The target is the STAS/SEC14 domain-containing protein from Aurantimonas coralicida.

Target sequence: MFKEVPVEGENVIGFECSGTLTKADLEGLHAVLDVKLERMHKPSLVIFMEDFESYEDASAVLADVRIDMKHHDDLARVAVVANKVWLKWGTSLADLFTGADLKSFDPGDRDAALRWARGGS

Starting minibinder sequence: SISEEEFEERLLRILDRMMRKGKEMGEEAYREAVPEALPIATFLYRMYLEEQRGERGERERERERERN

Modelled complex:
């Protein structure tokens, strides 16, 4: 399940995911992101994935990738507070993005992720 | 070159095969396959987009060779 979460910071969007993500979940997230991007100039994105378990099927995976491909140049930074699996892939995913800086953070490092997304080091 | 829509259909079939095969092999194999599906799909999509740019660059280089 995806939901938008309130986060402190100028020009930062927060999402939280948990359990098994469906195609409908990712399409709902994409719709929220599109609305935000109409009103924000090159915002940063923070995704809290600590409770993420899986994708329901291949269509959910493709829906996630579609968001990344369509909007990777629309974002300044993308911070992921990952589970153990995402820490393994973080460096490889960063090499695939061209427009946005991507960084993974350990489970529980939400404050560090938010500081980095806002422009910190 | 193929359209983005056709590419996405092919990508979906690849991902569906991977995830269904993992599920048939058991819950642990499925859980290992799902994390791999995302970076694989991302990599293939990026390669497709870069290939579209490369084809334009090659055409421009070919025109330069014709002028020599």
């Amino acid at each position: 399940m995806f939901k938008e979460v309130p986060v402190e910071g100028e020009n930062v969007i927060g999402f939280e995911c948990s359990g098994t993500l469906t195609k409908a979940d990712l399409e709902g997230l994409h719709a929220v992101l599109d609305v935000k991007l109409e009103r924000m100039h090159k915002p940063s994105l923070v995704i809290f994935m600590e409770d993420f378990e899986s994708y329901e099927d291949a269509s959910a995976v493709l829906a996630d990738v579609r968001i990344d491909m369509k909007h990777h140049d629309d974002l300044a930074r993308v911070a992921v507070v990952a589970n153990k699996v995402w820490l393994k892939w973080g460096t490889s995913l960063a090499d695939l993005f061209t427009g946005a800086d991507l960084k993974s953070f350990d489970p529980g490092d939400r404050d560090a992720a938010l500081r980095w997304a806002r422009g910190g080091s | 070159s193929i359209s983005e829509e056709e590419f996405e259909e092919r990508l979906l079939r690849i991902l569906d095969r991977m995830m269904r095969k993992g599920k048939e092999m058991g819950e642990e194999a499925y859980r290992e396959a799902v994390p791999e599906a995302l970076p694989i799909a991302t990599f293939l999509y990026r390669m497709y987009l870069e290939e579209q740019r490369g084809e334009r660059g090659e055409r421009e280089r070919e025109r330069e060779r014709e002028r020599n």

Every structure and outcome described here comes from computation, so the verdicts reflect predicted interfaces and not measured affinities.

The first mutant combines L15H and Y45E, and it ranks worse than the starting design. In that design, L15 on the binder's first helix rests against target A58 and V61, while Y45 on its second helix lies against target V65 and M69. The mutant cannot be placed reliably on the target, so its own contacts are unknown. Putting a polar ring and a negative charge against these nonpolar surfaces probably costs hydrophobic packing, although the share due to each substitution is unclear. Neither is kept.

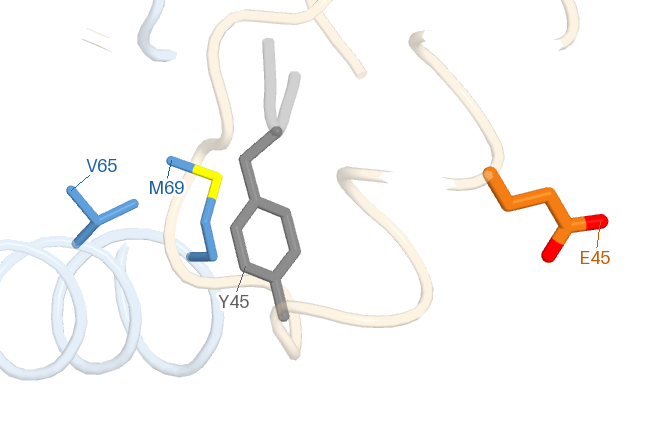
Y45E near target V65 and M69, with the mutant overlaid on the earlier design's pose and the old side chain in gray, the new one in orange and target residues in blue. Dashes in these pictures mark polar contacts in a single prediction; a bond that most other predictions lack is treated as absent in the text.

With E24K and V34A, computed binding goes up. Binder position 24, in the first helix, has no lasting contact with the target as either glutamate or lysine. In the second helix, V34 sits against target Y55, whereas the smaller A34 only grazes target S54 and Y55. Binder R31, P35 and F43 now pack against target S54, F52 and F97, respectively. Meanwhile, binder L11 leaves target L62, and binder T42 and R46 lose their packing and hydrogen bond, respectively, with target L96. A smaller side chain may let the helix settle differently, but the charge reversal could also contribute. Both substitutions are carried forward in what becomes the best design so far.

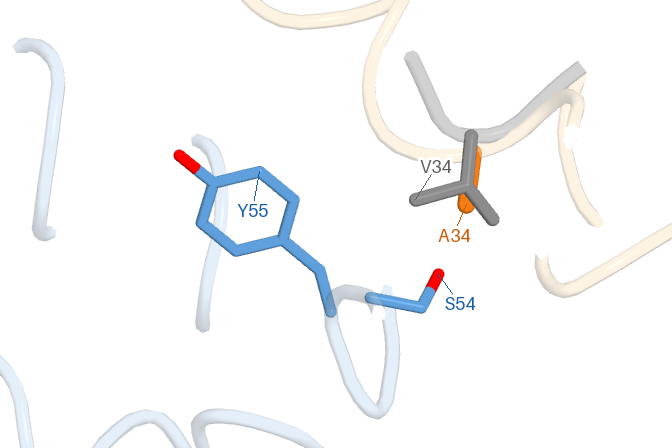
V34A beside target S54 and Y55.

The pair L15F and A41E is predicted to be severely damaging. Binder L15 fits against target A58 and V61, and A41, in the second helix, lies just within reach of target V61 and V65. No dependable bound structure emerges for the mutant. Phenylalanine preserves hydrophobicity but may be the wrong shape for the leucine's place, and glutamate would bring a charge close to the valines. Either could account for the result, and both are discarded.

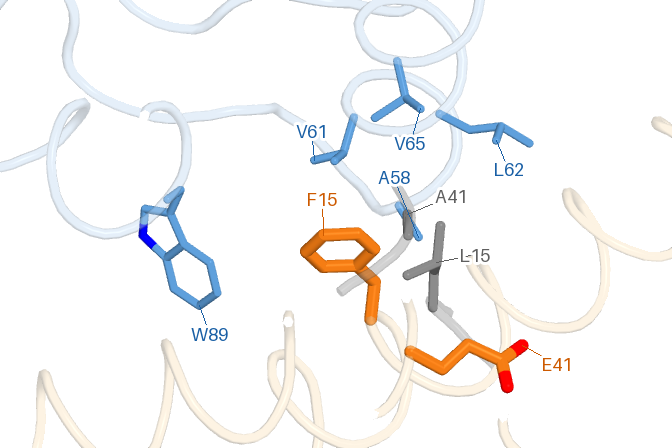
L15F and A41E with target A58, V61, L62, V65 and W89.

E8A alone sends computed binding sharply down. Binder E8, in the first helix, forms a salt bridge with target R66, which the methyl group of alanine cannot reproduce. The mutant's position on the target is uncertain. Because nothing else is changed, the loss can be assigned to this substitution, and it suggests that the charge pair helps hold the helix in place. E8 stays.

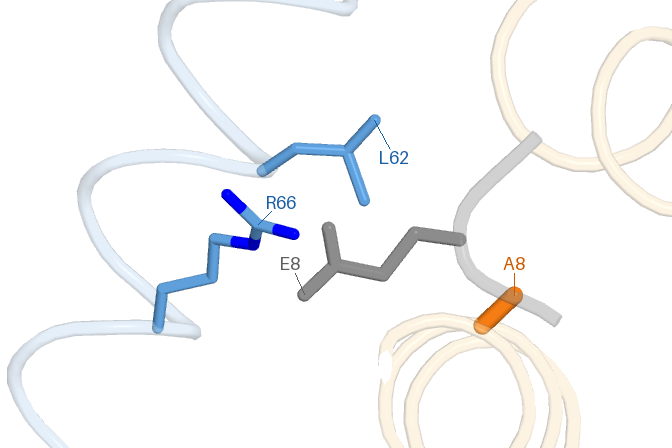
E8A near target L62 and R66.

A mutant carrying E32V and Y45I ranks worse than the best design so far. Binder E32, in the second helix, has no regular target partner at this stage, while Y45 spreads across target L62, V65 and M69. The prediction offers no trustworthy arrangement for the new complex. Isoleucine is nonpolar, but it is shorter than tyrosine and may fail to cover the same patch. That reading also fits the earlier mutant containing Y45E, though neither mutant tests position 45 alone. The pair is dropped.

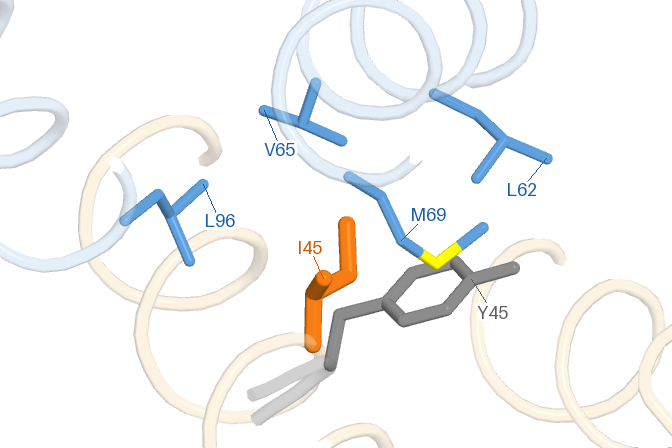
Y45I facing target L62, V65, M69 and L96.

Together, L12Q and R31S are expected to hurt. L12, in the binder's first helix, nestles against target A58, S59 and L62. R31, in the second, leans on target S54 and shares a hydrogen bond with it involving the backbone. The mutant's binding geometry is unresolved, but glutamine would put a polar amide on a largely nonpolar patch, and serine lacks the reach of arginine. Either loss is plausible, and neither substitution is retained.

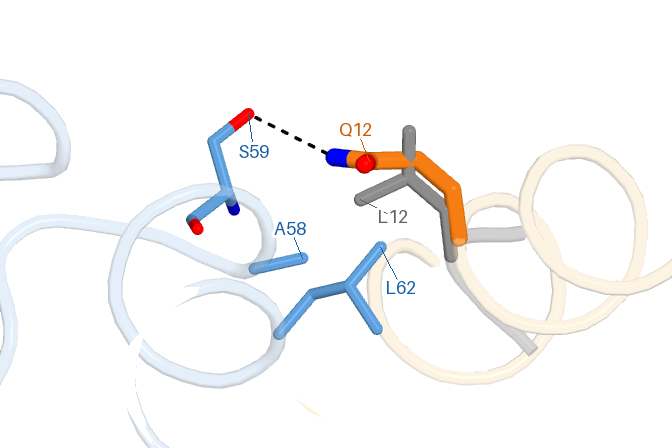
L12Q next to target A58, S59 and L62.

P35A is predicted to boost binding greatly. The binder's proline packs against target F52, whereas the alanine meets target W89. Binder E32 also gains a salt bridge with target K88, and binder T42 returns to target L96. In exchange, binder R31 moves off target S54, and binder F43 and R46 move off target F97. Proline lacks the backbone NH needed for regular helical hydrogen bonding, while alanine strongly favors a helix. The substitution may therefore reshape the second helix so that it lies better along the target's K88 to L96 stretch. This mutant is now the best design so far.

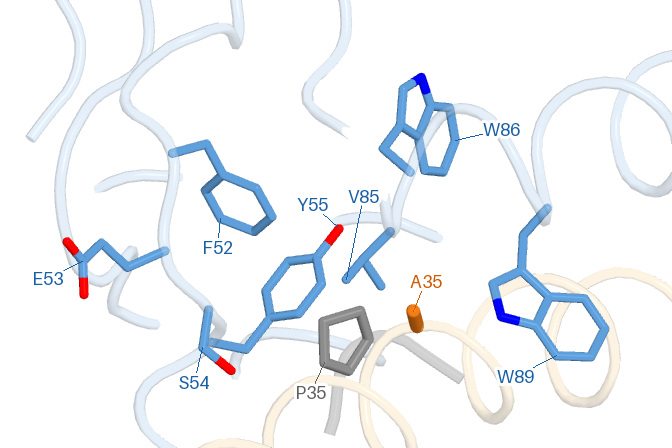
P35A among target F52, Y55, V85, W86 and W89.

E32Y is predicted to be tolerated, with little change in rank. The binder gives up the salt bridge from E32 to target K88, and the tyrosine instead packs against target W86 and W89. Binder L15 picks up target L62, and binder R31 reaches target W86 and the backbone of target E53. However, binder P39 loses target W89, and binder T42 and F43 lose target L96. These gains and losses appear to balance, suggesting that position 32 can use either charge or aromatic packing. The design keeps E32.

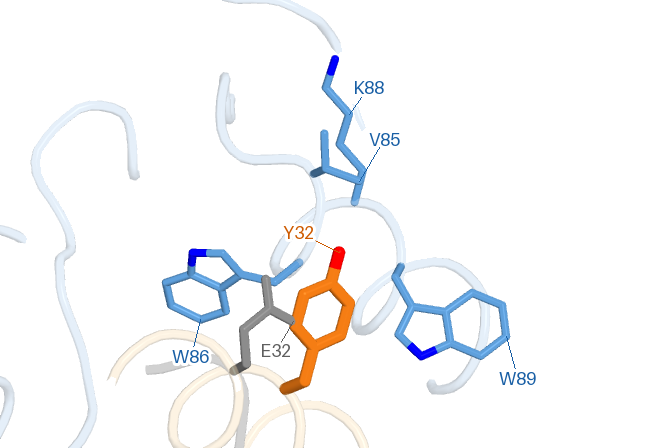
E32Y near target V85, W86, K88 and W89.

Computed binding falls steeply with E32R and A41L. Before the change, binder E32 pairs with target K88, and binder A41 just brushes target V65. Afterward, no convincing complex is predicted. Since tyrosine is tolerated at position 32, losing the salt bridge seems an insufficient explanation. Arginine may repel the target lysine, or leucine may crowd a space suited to alanine, as glutamate may have done earlier. The two effects cannot be separated, and both substitutions are left behind.

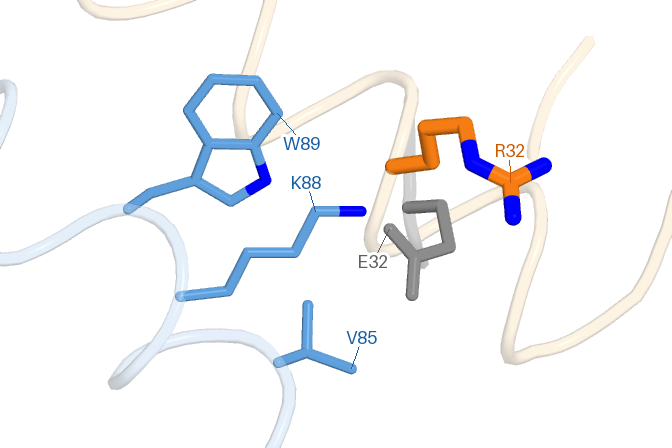
E32R near target V85, K88 and W89, with the mutant superimposed on the earlier design's pose.

The combination of R20K and R31E is predicted to diminish binding. Binder position 20, in the first helix, makes no persistent target contact with either basic side chain. Binder R31 lies against target E53, but E31 finds no stable partner, and binder F43 also loses its packing against target L96. Placing one glutamate near another is a likely cost, although an indirect effect of R20K cannot be excluded. Both arginines remain.

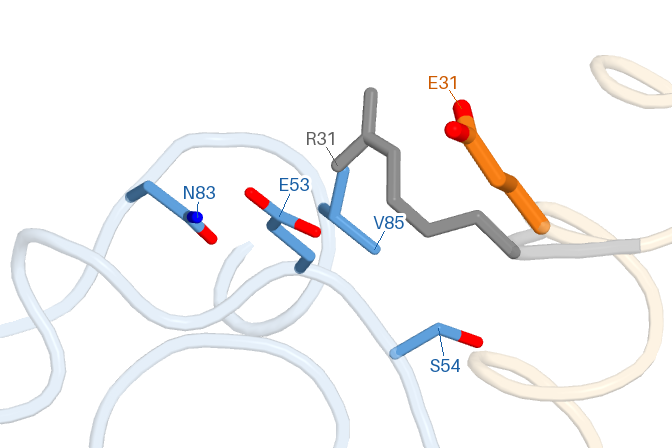
R31E with target E53, S54, N83 and V85.

The mutant with D16H and A35G ranks far worse. In the binder's first helix, position 16 only skims target A58, whether it holds aspartate or histidine. Binder A35 packs against target W89, but glycine has no side chain to offer and makes no consistent contact. Binder L15 does gain target L62. Glycine probably sacrifices both packing and helix stability, which would fit the advantage of alanine over proline here, though D16H may share responsibility. Neither is adopted.

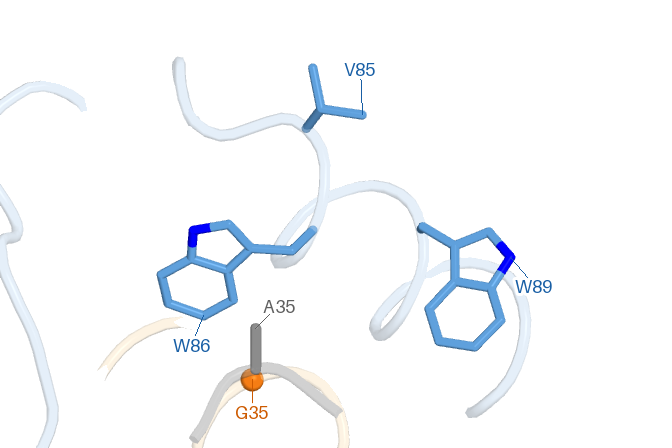
A35G beside target V85, W86 and W89.

L38T with T42H is expected to hurt considerably. These binder positions lie one turn apart on the second helix, with L38 against target D64 and L93, and T42 against target L93 and L96. The mutant has no well-defined placement. Threonine would shorten the nonpolar reach at position 38, while histidine would add a bulky polar ring beside the target leucines. Either could disrupt the fit, and the best design so far is unchanged.

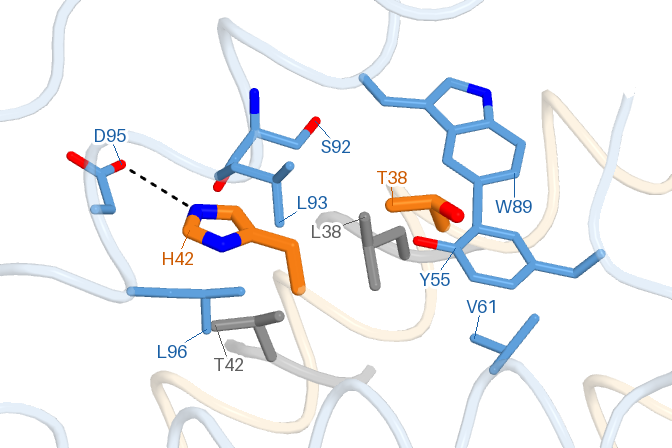
L38T and T42H near target Y55, V61, W89, L93 and L96.

On its own, Y30K is predicted to be highly damaging. Y30, in the binder's second helix, hydrogen bonds to the backbone of target Y55 and E56, which lie in a loop. Lysine keeps only the bond to E56. New packing of binder L15 against target A58 and L62, and of binder R31 against target S54, does not compensate. The rigid tyrosine ring probably presents its hydroxyl to the loop with a precision that a flexible lysine cannot match. Y30 is retained.

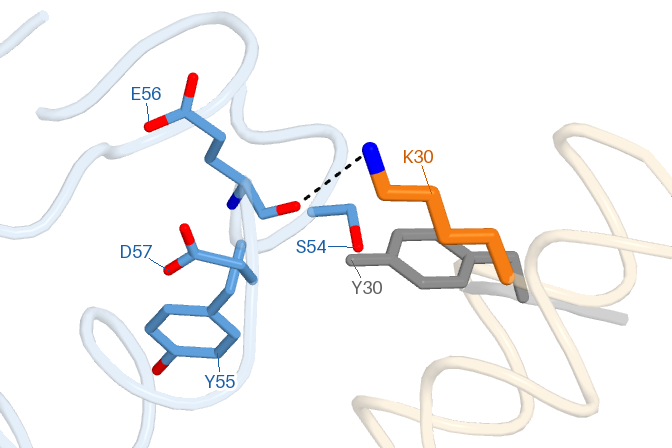
Y30K along target S54, Y55, E56 and D57.

P39D leaves computed binding about where it was. The proline, in the binder's second helix, packs against target W89 and L93, while aspartate makes only a glancing contact with target S92. Binder R31 gains a hydrogen bond to the backbone of target E53, and binder L38 shifts from target D64 to V61. Binder L15 loses target V61, and the salt bridge from binder E32 to target K88 disappears. Any benefit of removing a helical proline may be offset by the poorer packing. The substitution is not taken forward.

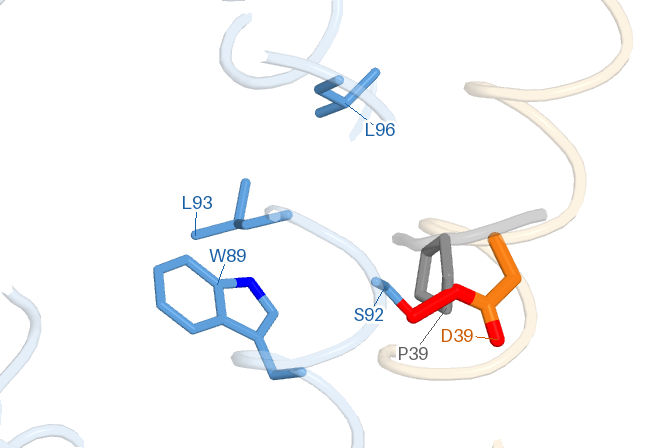
P39D near target W89, S92, L93 and L96.

N68Q is also predicted to be tolerated, ranking level with the best design so far. The position lies in a loop at the binder's C terminus, and neither amide engages the target in a sustained way. A salt bridge appears between binder R31 and target E53, but nothing in the contacts links it to this distant substitution. N68 stays.

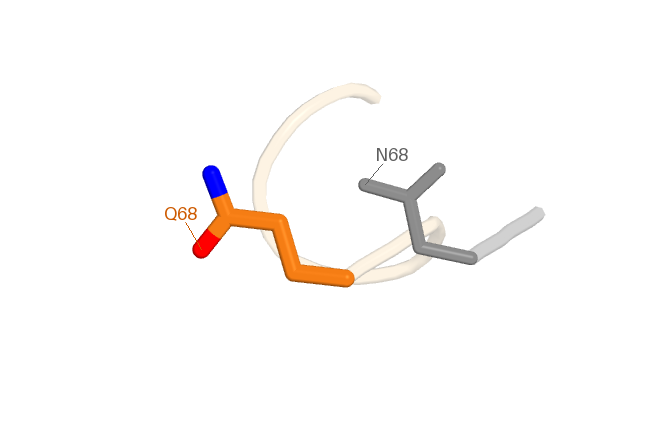
N68Q, with the old binder overlaid on the new pose and no target residue near enough to show.

P39V is predicted to be advantageous. Valine preserves the proline's packing against target W89 and L93 and extends it to target S92. Binder E32 adds a hydrogen bond to target W89, and binder L38 gains packing against target V61. Aspartate and valine both restore a backbone NH, but only valine improves the rank. This suggests that the gain depends on keeping a nonpolar side chain against the tryptophan and leucine. The substitution is kept.

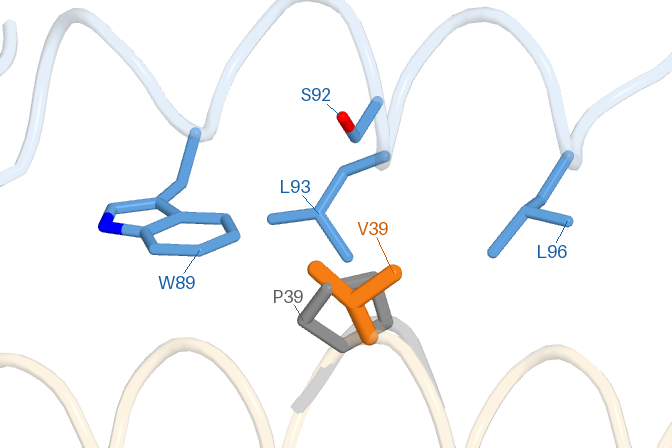
P39V against target W89, S92, L93 and L96.

The best design overall carries E24K, V34A, P35A and P39V. It ranks far better than the starting design, and its interface is predicted with confidence.

Final sequence: SISEEEFEERLLRILDRMMRKGKKMGEEAYREAAAEALVIATFLYRMYLEEQRGERGERERERERERN

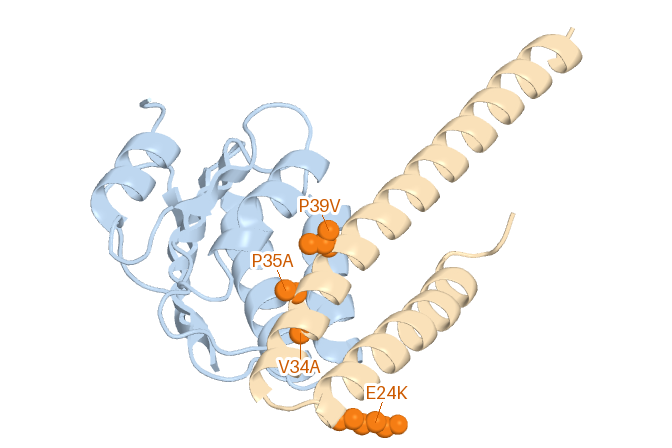
The final complex, with the target in pale blue, the binder in pale orange and the side chains that differ from the start as orange spheres.

Against this target, the predictions favor broad nonpolar packing supported by well-placed polar contacts. On the binder's first helix, E8 supplies a negative charge for target R66, while L12, L15 and M19 provide aliphatic side chains for the patch around target A58, V61 and L62. On the second, Y30 hydrogen bonds to the backbone of target Y55 and E56, and Y45 and L49 cover target M69, with the tyrosine also spanning target L62 and V65.

Near target W86, W89 and L93, the predictions favor compact nonpolar residues: binder A34, A35 and V39, with the last two replacing prolines. Binder L38, T42, F43 and R46 continue the interface across target L93 and L96. Binder position 32 accepts glutamate for target K88 or tyrosine for the tryptophans.

The clearest things to avoid in these predictions are alanine at binder position 8 and lysine at position 30. Evidence from paired substitutions, which is less certain, also argues against polar replacements at binder positions 12, 15, 38 and 45, added bulk at 15, 41 and 42, a shorter side chain at 45, glycine at 35, and charges at 31 or 32 that match those of the neighboring target E53 or K88.